The surface this nanobody covers on the Peptostreptococcus anti-sigma factor antagonist is mostly helical, with a few loop residues alongside. Valine, isoleucine, leucine and glycine make much of it nonpolar, and polar and charged side chains lie among them.

Target sequence: MSFGINSAYENDQQVWNVGLSGELDLSCSEELRMELNNNIESNLSDINIDMSKLKYIDSTGVGVIVGIMKNLRSKGKDIKILNARDNVKKIFNITGLDQIIKMEG

Starting nanobody sequence: QLQLQESGPGLVKPSETLSLTCTVSGGSISDGNYTWGWIRQPPGKGLEWIGHIIGTEFALYEPSLENRVTISVDTSKNQFSLKLSSVTAADTAVYYCARKDLDEDSEHRGQGTLVTVSS

The predicted pose of the binder on its target:
Amino acid sequence: MSFGINSAYENDQQVWNVGLSGELDLSCSEELRMELNNNIESNLSDINIDMSKLKYIDSTGVGVIVGIMKNLRSKGKDIKILNARDNVKKIFNITGLDQIIKMEG
Amino acid sequence: QLQLQESGPGLVKPSETLSLTCTVSGGSISDGNYTWGWIRQPPGKGLEWIGHIIGTEFALYEPSLENRVTISVDTSKNQFSLKLSSVTAADTAVYYCARKDLDEDSEHRGQGTLVTVSS
Repeated sequence: MSFGINSAYENDQQVWNVGLSGELDLSCSEELRMELNNNIESNLSDINIDMSKLKYIDSTGVGVIVGIMKNLRSKGKDIKILNARDNVKKIFNITGLDQIIKMEG
Repeated sequence: QLQLQESGPGLVKPSETLSLTCTVSGGSISDGNYTWGWIRQPPGKGLEWIGHIIGTEFALYEPSLENRVTISVDTSKNQFSLKLSSVTAADTAVYYCARKDLDEDSEHRGQGTLVTVSS
């Protein structure tokens, strides 16, 4: 299954809404990093990542999320994970990231 | 077969930095199915998690140690390391490097190495 990413900036709420689909691993981690960094450069705002269609994530994908979080927080913004499936939530739990990134849904 | 081998000095003076290296063979530290980290067991106590590397780029640490600990990766040598600064006798422990399997939530540990903090 191929990885998909779709970004939309919400002017009214001044937030990036980013949807992830498919499988996030080493093969696509640079694509995600570039997309999210480009979002930050174009409009510095909080980022909501909707993982409802993400079927798989490994430690490389989690590492990208942490890197973006640190970038955002250094600039007074934050990242939030929405609608992660149970298997993806488990990866965030095993890595401990669920204790430092807000996860909803 | 996977092997994890701890190496480094077994004796460290108080206030100095404890430094250990884990050499991995039979697997790659860049493999996204795993995280790689350090745990320790002080004499007469249970295992204590120190921290682990996420995606070869970022480390997450036990909060009580966070200001004294660094875990680093050298992918070219298939190694990762632990530095713990400003040690006291309370840091005397058997130190293990470990691989955690994210799919099975299982752990492989090295044999461990005793590090004693003493004058």

All structures and outcomes here are computed predictions, untested by experiment. Numbering runs sequentially along each chain and follows no antibody scheme. Every mutation is in the binder, and each variant is built on and compared with the baseline, the best design so far.

In CDR3, Leu102 rests against target Ser59, Ile91 and Ile94, and Asp105 against Ile94. Does binding get worse or better with Leu102Met/Asp105Val? Worse, the prediction says. No reliable bound structure emerges, so contacts cannot show which mutation is responsible. The starting design stays the baseline.

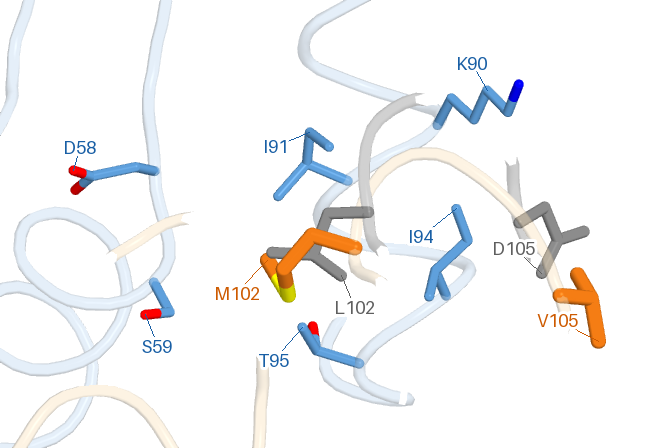
Leu102Met/Asp105Val beside target Ser59, Ile91 and Ile94, with old side chains gray, new ones orange and target residues blue. These views use one predicted model apiece and draw its polar contacts as dashes; only those that persist from model to model count as bonds in the text.

Thr35 in CDR1 only grazes target Ser59 and Thr95, while binder Asp105 leans on target Ile94. Does Thr35Ala/Asp105Asn leave affinity intact? No, predicted affinity drops. The binder's placement is uncertain. Both variants so far remove Asp105, which suggests that its carboxylate helps, though neither isolates it.

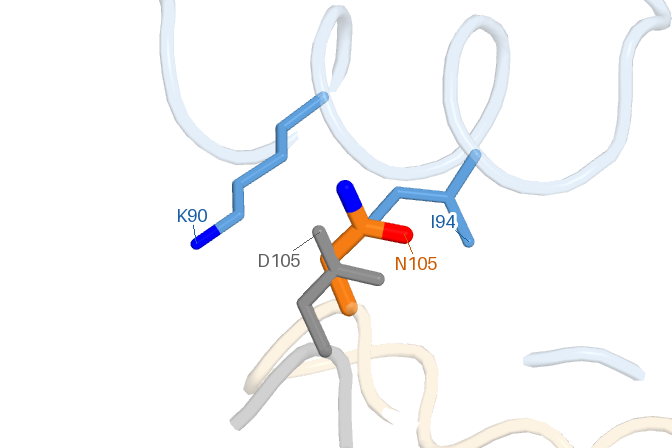
Asp105Asn near target Lys90 and Ile94.

In CDR2, Ile54 packs against target Val62 and Thr95, and Gly55 shares a backbone hydrogen bond with target Ser59. What happens to affinity with Ile54Gln/Gly55Tyr? It is predicted to fall sharply. There is no trustworthy pose to inspect, but a polar amide may suit the nonpolar Val62 poorly, and tyrosine adds bulk next door.

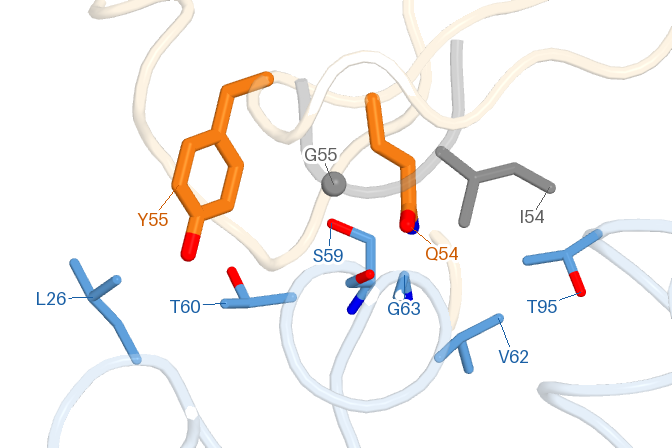
Ile54Gln/Gly55Tyr laid onto the earlier design's pose, near target Ser59, Val62 and Thr95.

His52 in CDR2 touches target Thr95 and hydrogen-bonds to its backbone, and binder Phe58 lies against target Val66 and Lys70. Is His52Phe/Phe58Tyr a favourable change? No, it is modelled as unfavourable. The new contacts are unresolved. Phenylalanine's ring cannot make histidine's hydrogen bond, and tyrosine brings a hydroxyl to a largely nonpolar contact, so either could contribute.

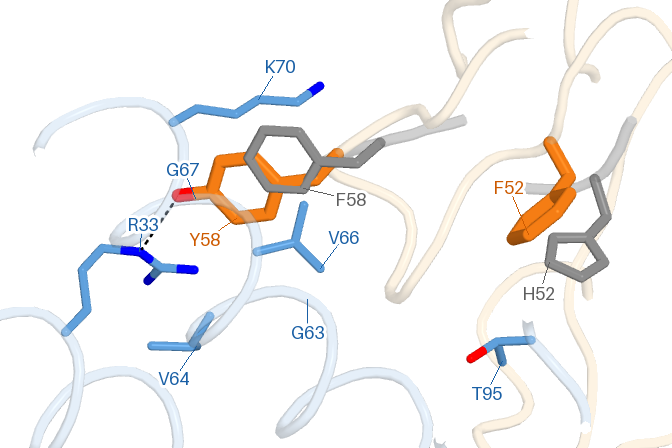
His52Phe/Phe58Tyr with target Val66, Lys70 and Thr95.

Binder Gly55 bonds to the backbone of target Ser59, and Lys100 in CDR3 lies against target Ile94. Is binding worse or better with Gly55Tyr/Lys100Phe? It is expected to be worse. The variant, with its two added aromatic rings, cannot be placed with confidence, so the cause stays open.

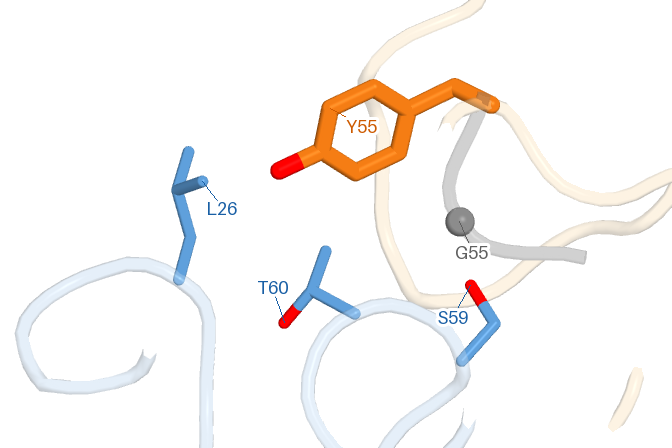
Gly55Tyr near target Leu26, Ser59 and Thr60.

Binder Thr35 hardly reaches target Ser59 and Thr95, and Asp101 in CDR3 has no lasting contact. Does Thr35Ile/Asp101Ser leave affinity unchanged? No, predicted affinity increases greatly, and this variant becomes the baseline. Ile35 packs against target Thr95, while Ser101 brushes target Ile94. The larger, nonpolar isoleucine may fill a gap, and losing a charge near the interface may also help, but the two effects cannot be separated.

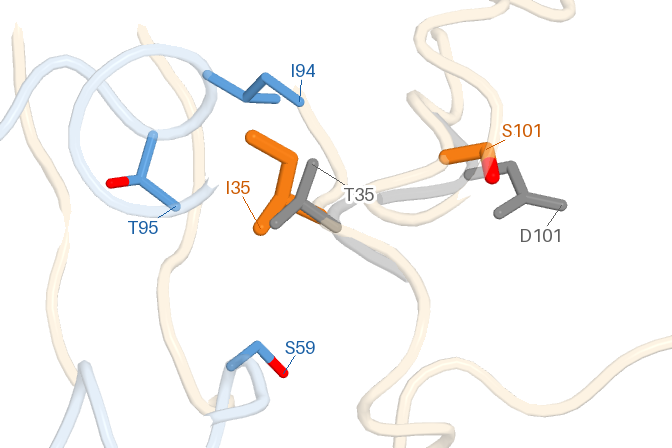
Thr35Ile/Asp101Ser with target Ser59, Ile94 and Thr95.

Gly32 in CDR1 hydrogen-bonds through its backbone to target Ser59, and binder His52 both touches and bonds to target Thr95. What happens when Gly32Val/His52Gln is introduced? Computed affinity falls steeply. Those hydrogen bonds survive and Val32 reaches target Asp58, but Gln52 no longer packs against Thr95. Among other shifts, binder Asn33 loses its hydrogen bond to target Tyr56, and binder Phe58 leaves target Lys70. A branched residue in place of glycine may distort CDR1.

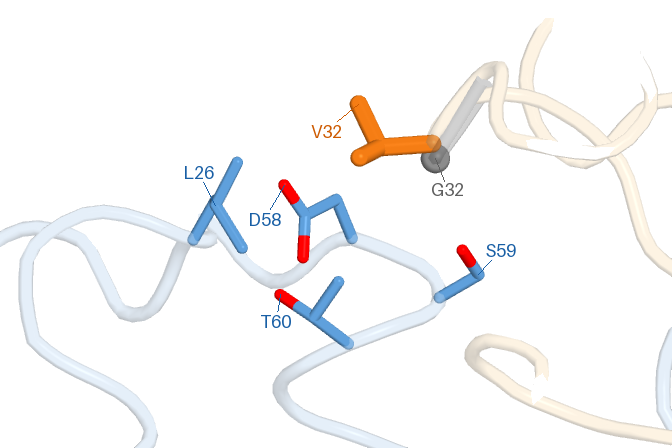
Gly32Val beside target Asp58, Ser59 and Thr60.

In CDR3, Asp103 only skims target Lys90, and Glu104 has no stable contact. Is Asp103Arg/Glu104Asp favourable for binding? Yes, the prediction is favourable, and both mutations join the baseline. Arg103 just reaches target Tyr56 and Asp104 stays clear, so direct contacts do not explain the gain. A less negative loop might better suit a target that is acidic overall.

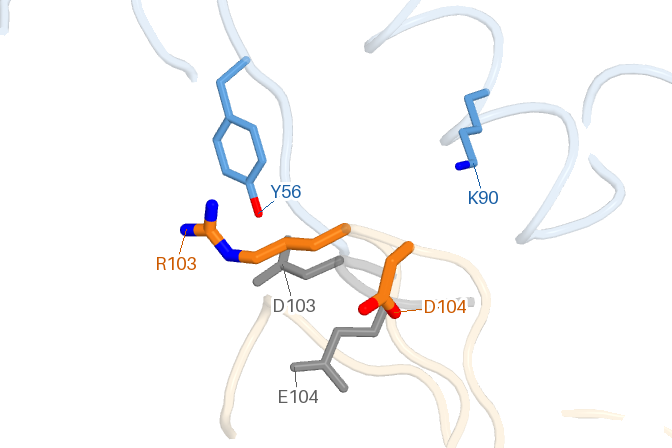
Asp103Arg/Glu104Asp near target Tyr56 and Lys90.

Binder His52 holds target Thr95, and binder Ile54 now sits among target Ser59, Val62, Thr95 and Leu97. Does binding get worse or better with His52Ser/Ile54Met? Neither, by prediction, so the baseline stays. Ser52 loses touch with the target, and Met54 keeps Val62 and Thr95. New backbone hydrogen bonds, from binder Tyr34 to target Ser59 and binder Ala59 to target Lys70, may compensate.

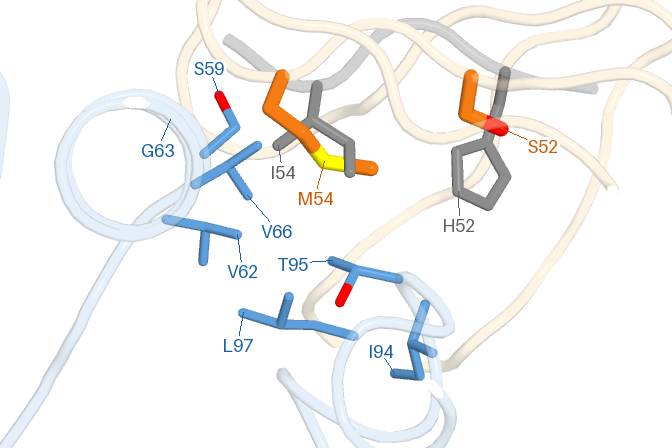
His52Ser/Ile54Met with target Ser59, Val62, Thr95 and Leu97.

Tyr34 in CDR1 grazes target Ser59, while binder Leu102 covers target Asp58, Ser59, Ile91 and Ile94. Does Tyr34Pro/Leu102Val leave affinity intact? No, modelled affinity drops a long way. No dependable complex results. Proline may bend the backbone beside binder Ile35, and valine may be too short to span leucine's contacts.

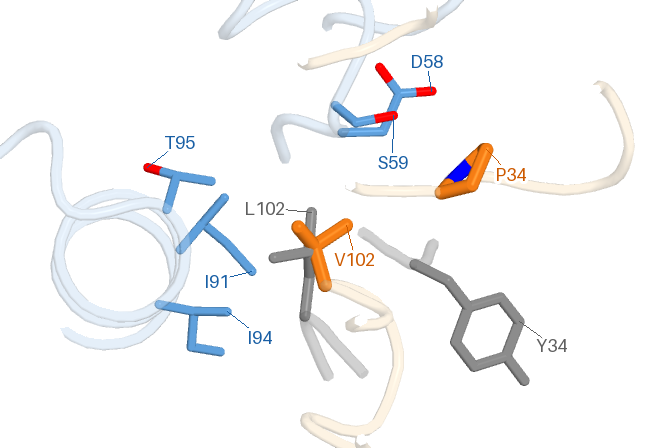
Tyr34Pro/Leu102Val near target Asp58, Ser59, Ile91 and Ile94.

Neither Thr56 in CDR2 nor Asp104 in CDR3 touches the target consistently. What does Thr56Asn/Asp104Pro do to affinity? Predicted affinity falls. The new residues also stay off the target, yet binder Ile35 loses a contact it has in the baseline with target Ile94. The effect is probably indirect, perhaps through proline restricting the shape of CDR3.

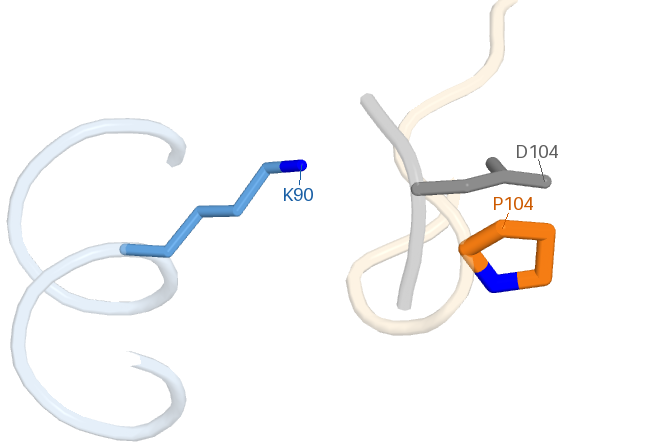
Asp104Pro with target Lys90.

Binder Ile54 contacts target Ser59, Val62, Thr95 and Leu97, whereas binder Asp104 has no regular partner. Is Ile54Leu/Asp104Asn favourable? It is computed to be neutral and is not carried forward. Leu54 keeps Val62 and Thr95 and trades the others for target Val66. As with methionine, another nonpolar side chain of similar size seems acceptable here.

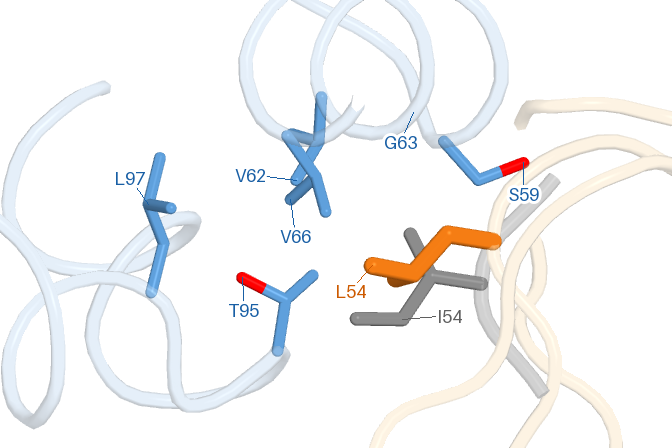
Ile54Leu among target Val62, Val66, Thr95 and Leu97.

Binder His52 bonds to target Thr95, and binder Lys100 rests on target Ile94. Is binding worse or better with His52Tyr/Lys100Leu? Much worse, according to the prediction. Leu100 still meets Ile94, but Tyr52 makes no stable contact, and binder Ile35, Ile54 and Leu60 lose target Ile94, Leu97 and Gly96 respectively. Since the Ser52 variant holds up without the hydrogen bond, tyrosine's bulk or the loss of lysine's charge is a likelier cause.

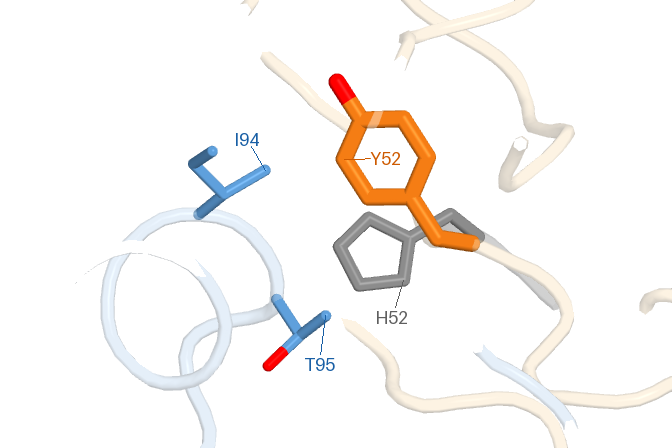
His52Tyr beside target Ile94 and Thr95.

Binder Gly55 now only brushes target Ser59 and Thr60, and binder Leu102 covers target Asp58, Ser59, Ile91 and Ile94. Does Gly55Tyr/Leu102Tyr leave affinity intact? Yes, predicted affinity is about the same, and the baseline stands. Tyr55 packs against Ser59 and hydrogen-bonds to Thr60. Tyr102 keeps leucine's partners, adds target Tyr56 and Thr95, and hydrogen-bonds to Ser59. These gains may be offset as binder His52 loses Thr95 and binder Ile54 loses target Leu97.

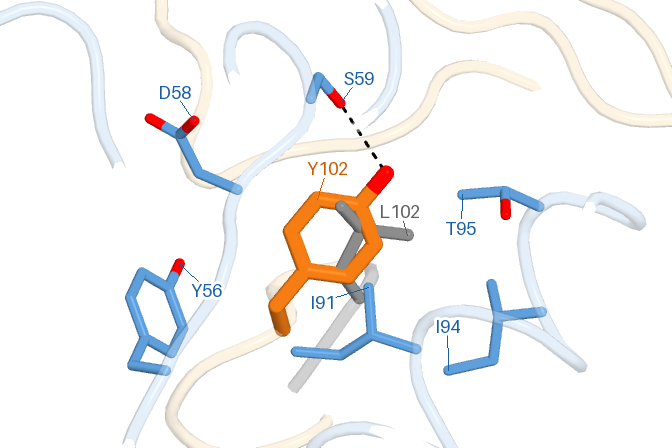
Leu102Tyr with target Tyr56, Ser59, Ile91, Ile94 and Thr95.

Binder Gly55 lies near target Ser59 and Thr60, and binder Phe58 spreads over target Gly63, Val66, Gly67 and Lys70. What happens with Gly55His/Phe58Asp? Modelled affinity falls sharply. His55 meets Thr60, but Asp58 scarcely reaches the helix. The target's glycines leave a flat patch suited to an aromatic ring, and a short, charged aspartate probably covers it poorly.

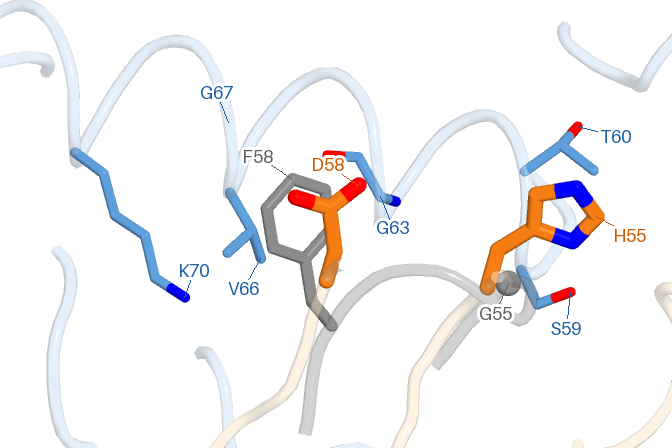
Gly55His/Phe58Asp near target Thr60, Gly63, Val66, Gly67 and Lys70.

Binder Gly55 lightly touches target Ser59 and Thr60, as binder Ser101 does target Ile94. Is Gly55Arg/Ser101Asn a favourable change? No, it is predicted to be unfavourable. Arg55 settles against Ser59 and Asn101 still skims Ile94, so the contacts offer no clear explanation.

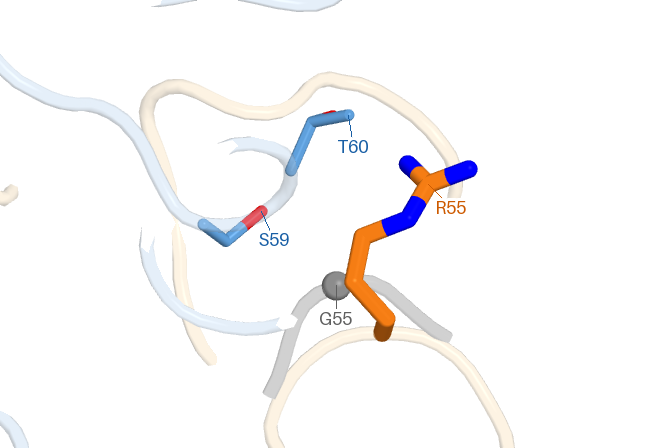
Gly55Arg beside target Ser59 and Thr60.

In CDR2, Thr56 has no lasting contact and Leu60 rests on target Gly96. Does binding get worse or better with Thr56Val/Leu60Lys? Neither is expected, and the baseline is kept. Val56 stays off the target, while Lys60 retains Gly96 and hydrogen-bonds to target Gln99. Lysine's long hydrocarbon stem plausibly stands in for leucine.

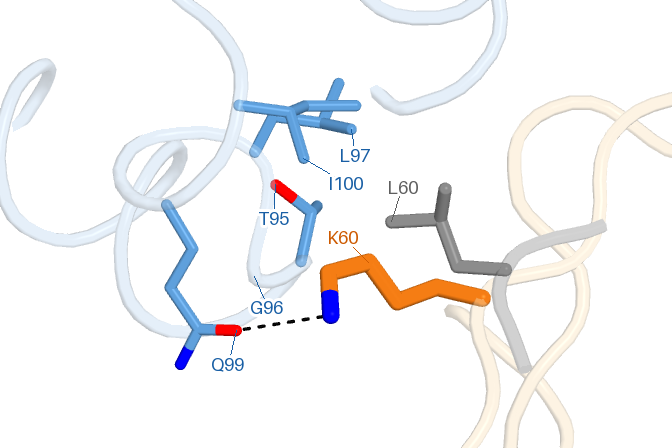
Leu60Lys near target Gly96 and Gln99.

Binder Gly55 grazes target Ser59 and Thr60, and binder Leu102 spans target Asp58, Ser59, Ile91 and Ile94. Does Gly55Thr/Leu102Asn leave affinity intact? No, computed affinity drops steeply. Thr55 meets target Gly63, but Asn102 keeps only Ile91, and binder Asp105 slips off Ile94. A small polar amide is probably a poor cover for the target's isoleucines.

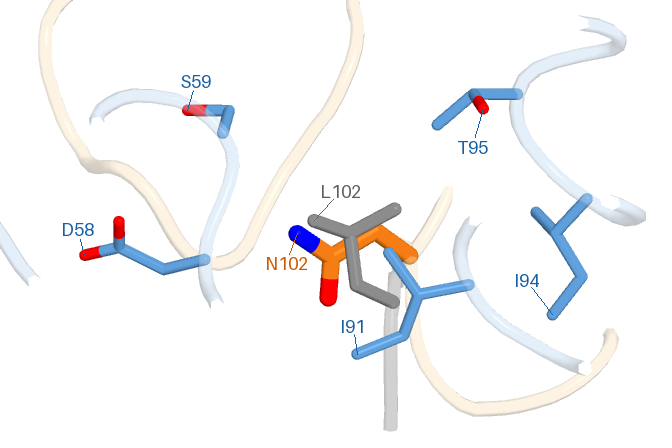
Leu102Asn with target Asp58, Ser59, Ile91 and Ile94.

Glu57 in CDR2, salt-bridged to target Arg33 in the starting design, now hardly reaches it, and binder Leu60 sits on target Gly96. What happens to affinity with Glu57Tyr/Leu60Thr? It is predicted to fall greatly. Tyr57 meets target Gly63, Thr60 hydrogen-bonds to the backbone of target Thr95, and binder Arg103 gains a salt bridge to target Glu23. Lost packing, on Gly96 and between binder Ile54 and target Leu97, may outweigh these additions.

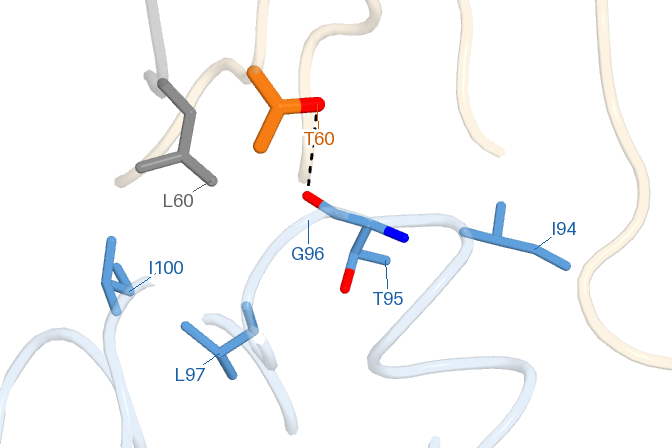
Leu60Thr beside target Thr95, Gly96 and Leu97.

The best design overall carries Thr35Ile/Asp101Ser/Asp103Arg/Glu104Asp. It is predicted to bind far better than the start, with moderate confidence in its modelled interface.

Final nanobody sequence: QLQLQESGPGLVKPSETLSLTCTVSGGSISDGNYIWGWIRQPPGKGLEWIGHIIGTEFALYEPSLENRVTISVDTSKNQFSLKLSSVTAADTAVYYCARKSLRDDSEHRGQGTLVTVSS

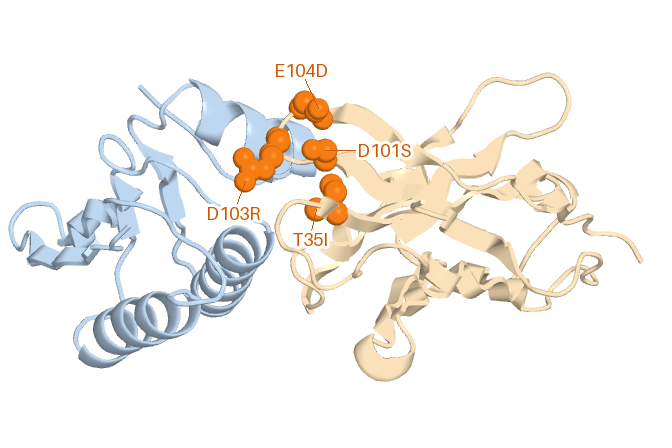
The whole final complex, with the target pale blue, the binder pale orange and side chains that differ from the start as orange spheres.

Against this target, the predictions favour nonpolar cover for its Ile91, Ile94 and Thr95. The binder supplies it with isoleucine at 35 and leucine at 102, where tyrosine also appears acceptable, supported by Lys100 and Asp105. In CDR2 they favour a medium-sized nonpolar residue at 54 against target Val62, phenylalanine at 58 over target Gly63 and Gly67, and leucine or lysine at 60 on target Gly96. Binder Gly32, Asn33 and His52 add hydrogen bonds to target Ser59, Tyr56 and Thr95 respectively, though the last can be given up when other contacts form. The preferred CDR3 is also less acidic, with Ser101 and Arg103.

Because the mutations come in pairs, what to avoid is an inference. The predictions disfavour variants with a polar residue at binder position 54, aspartate at 58, a shorter side chain at 60 or 102, a larger ring at 52, valine at 32, or proline at 34 or 104. Extra contacts alone do not ensure stronger predicted binding, especially when existing packing is lost along the way.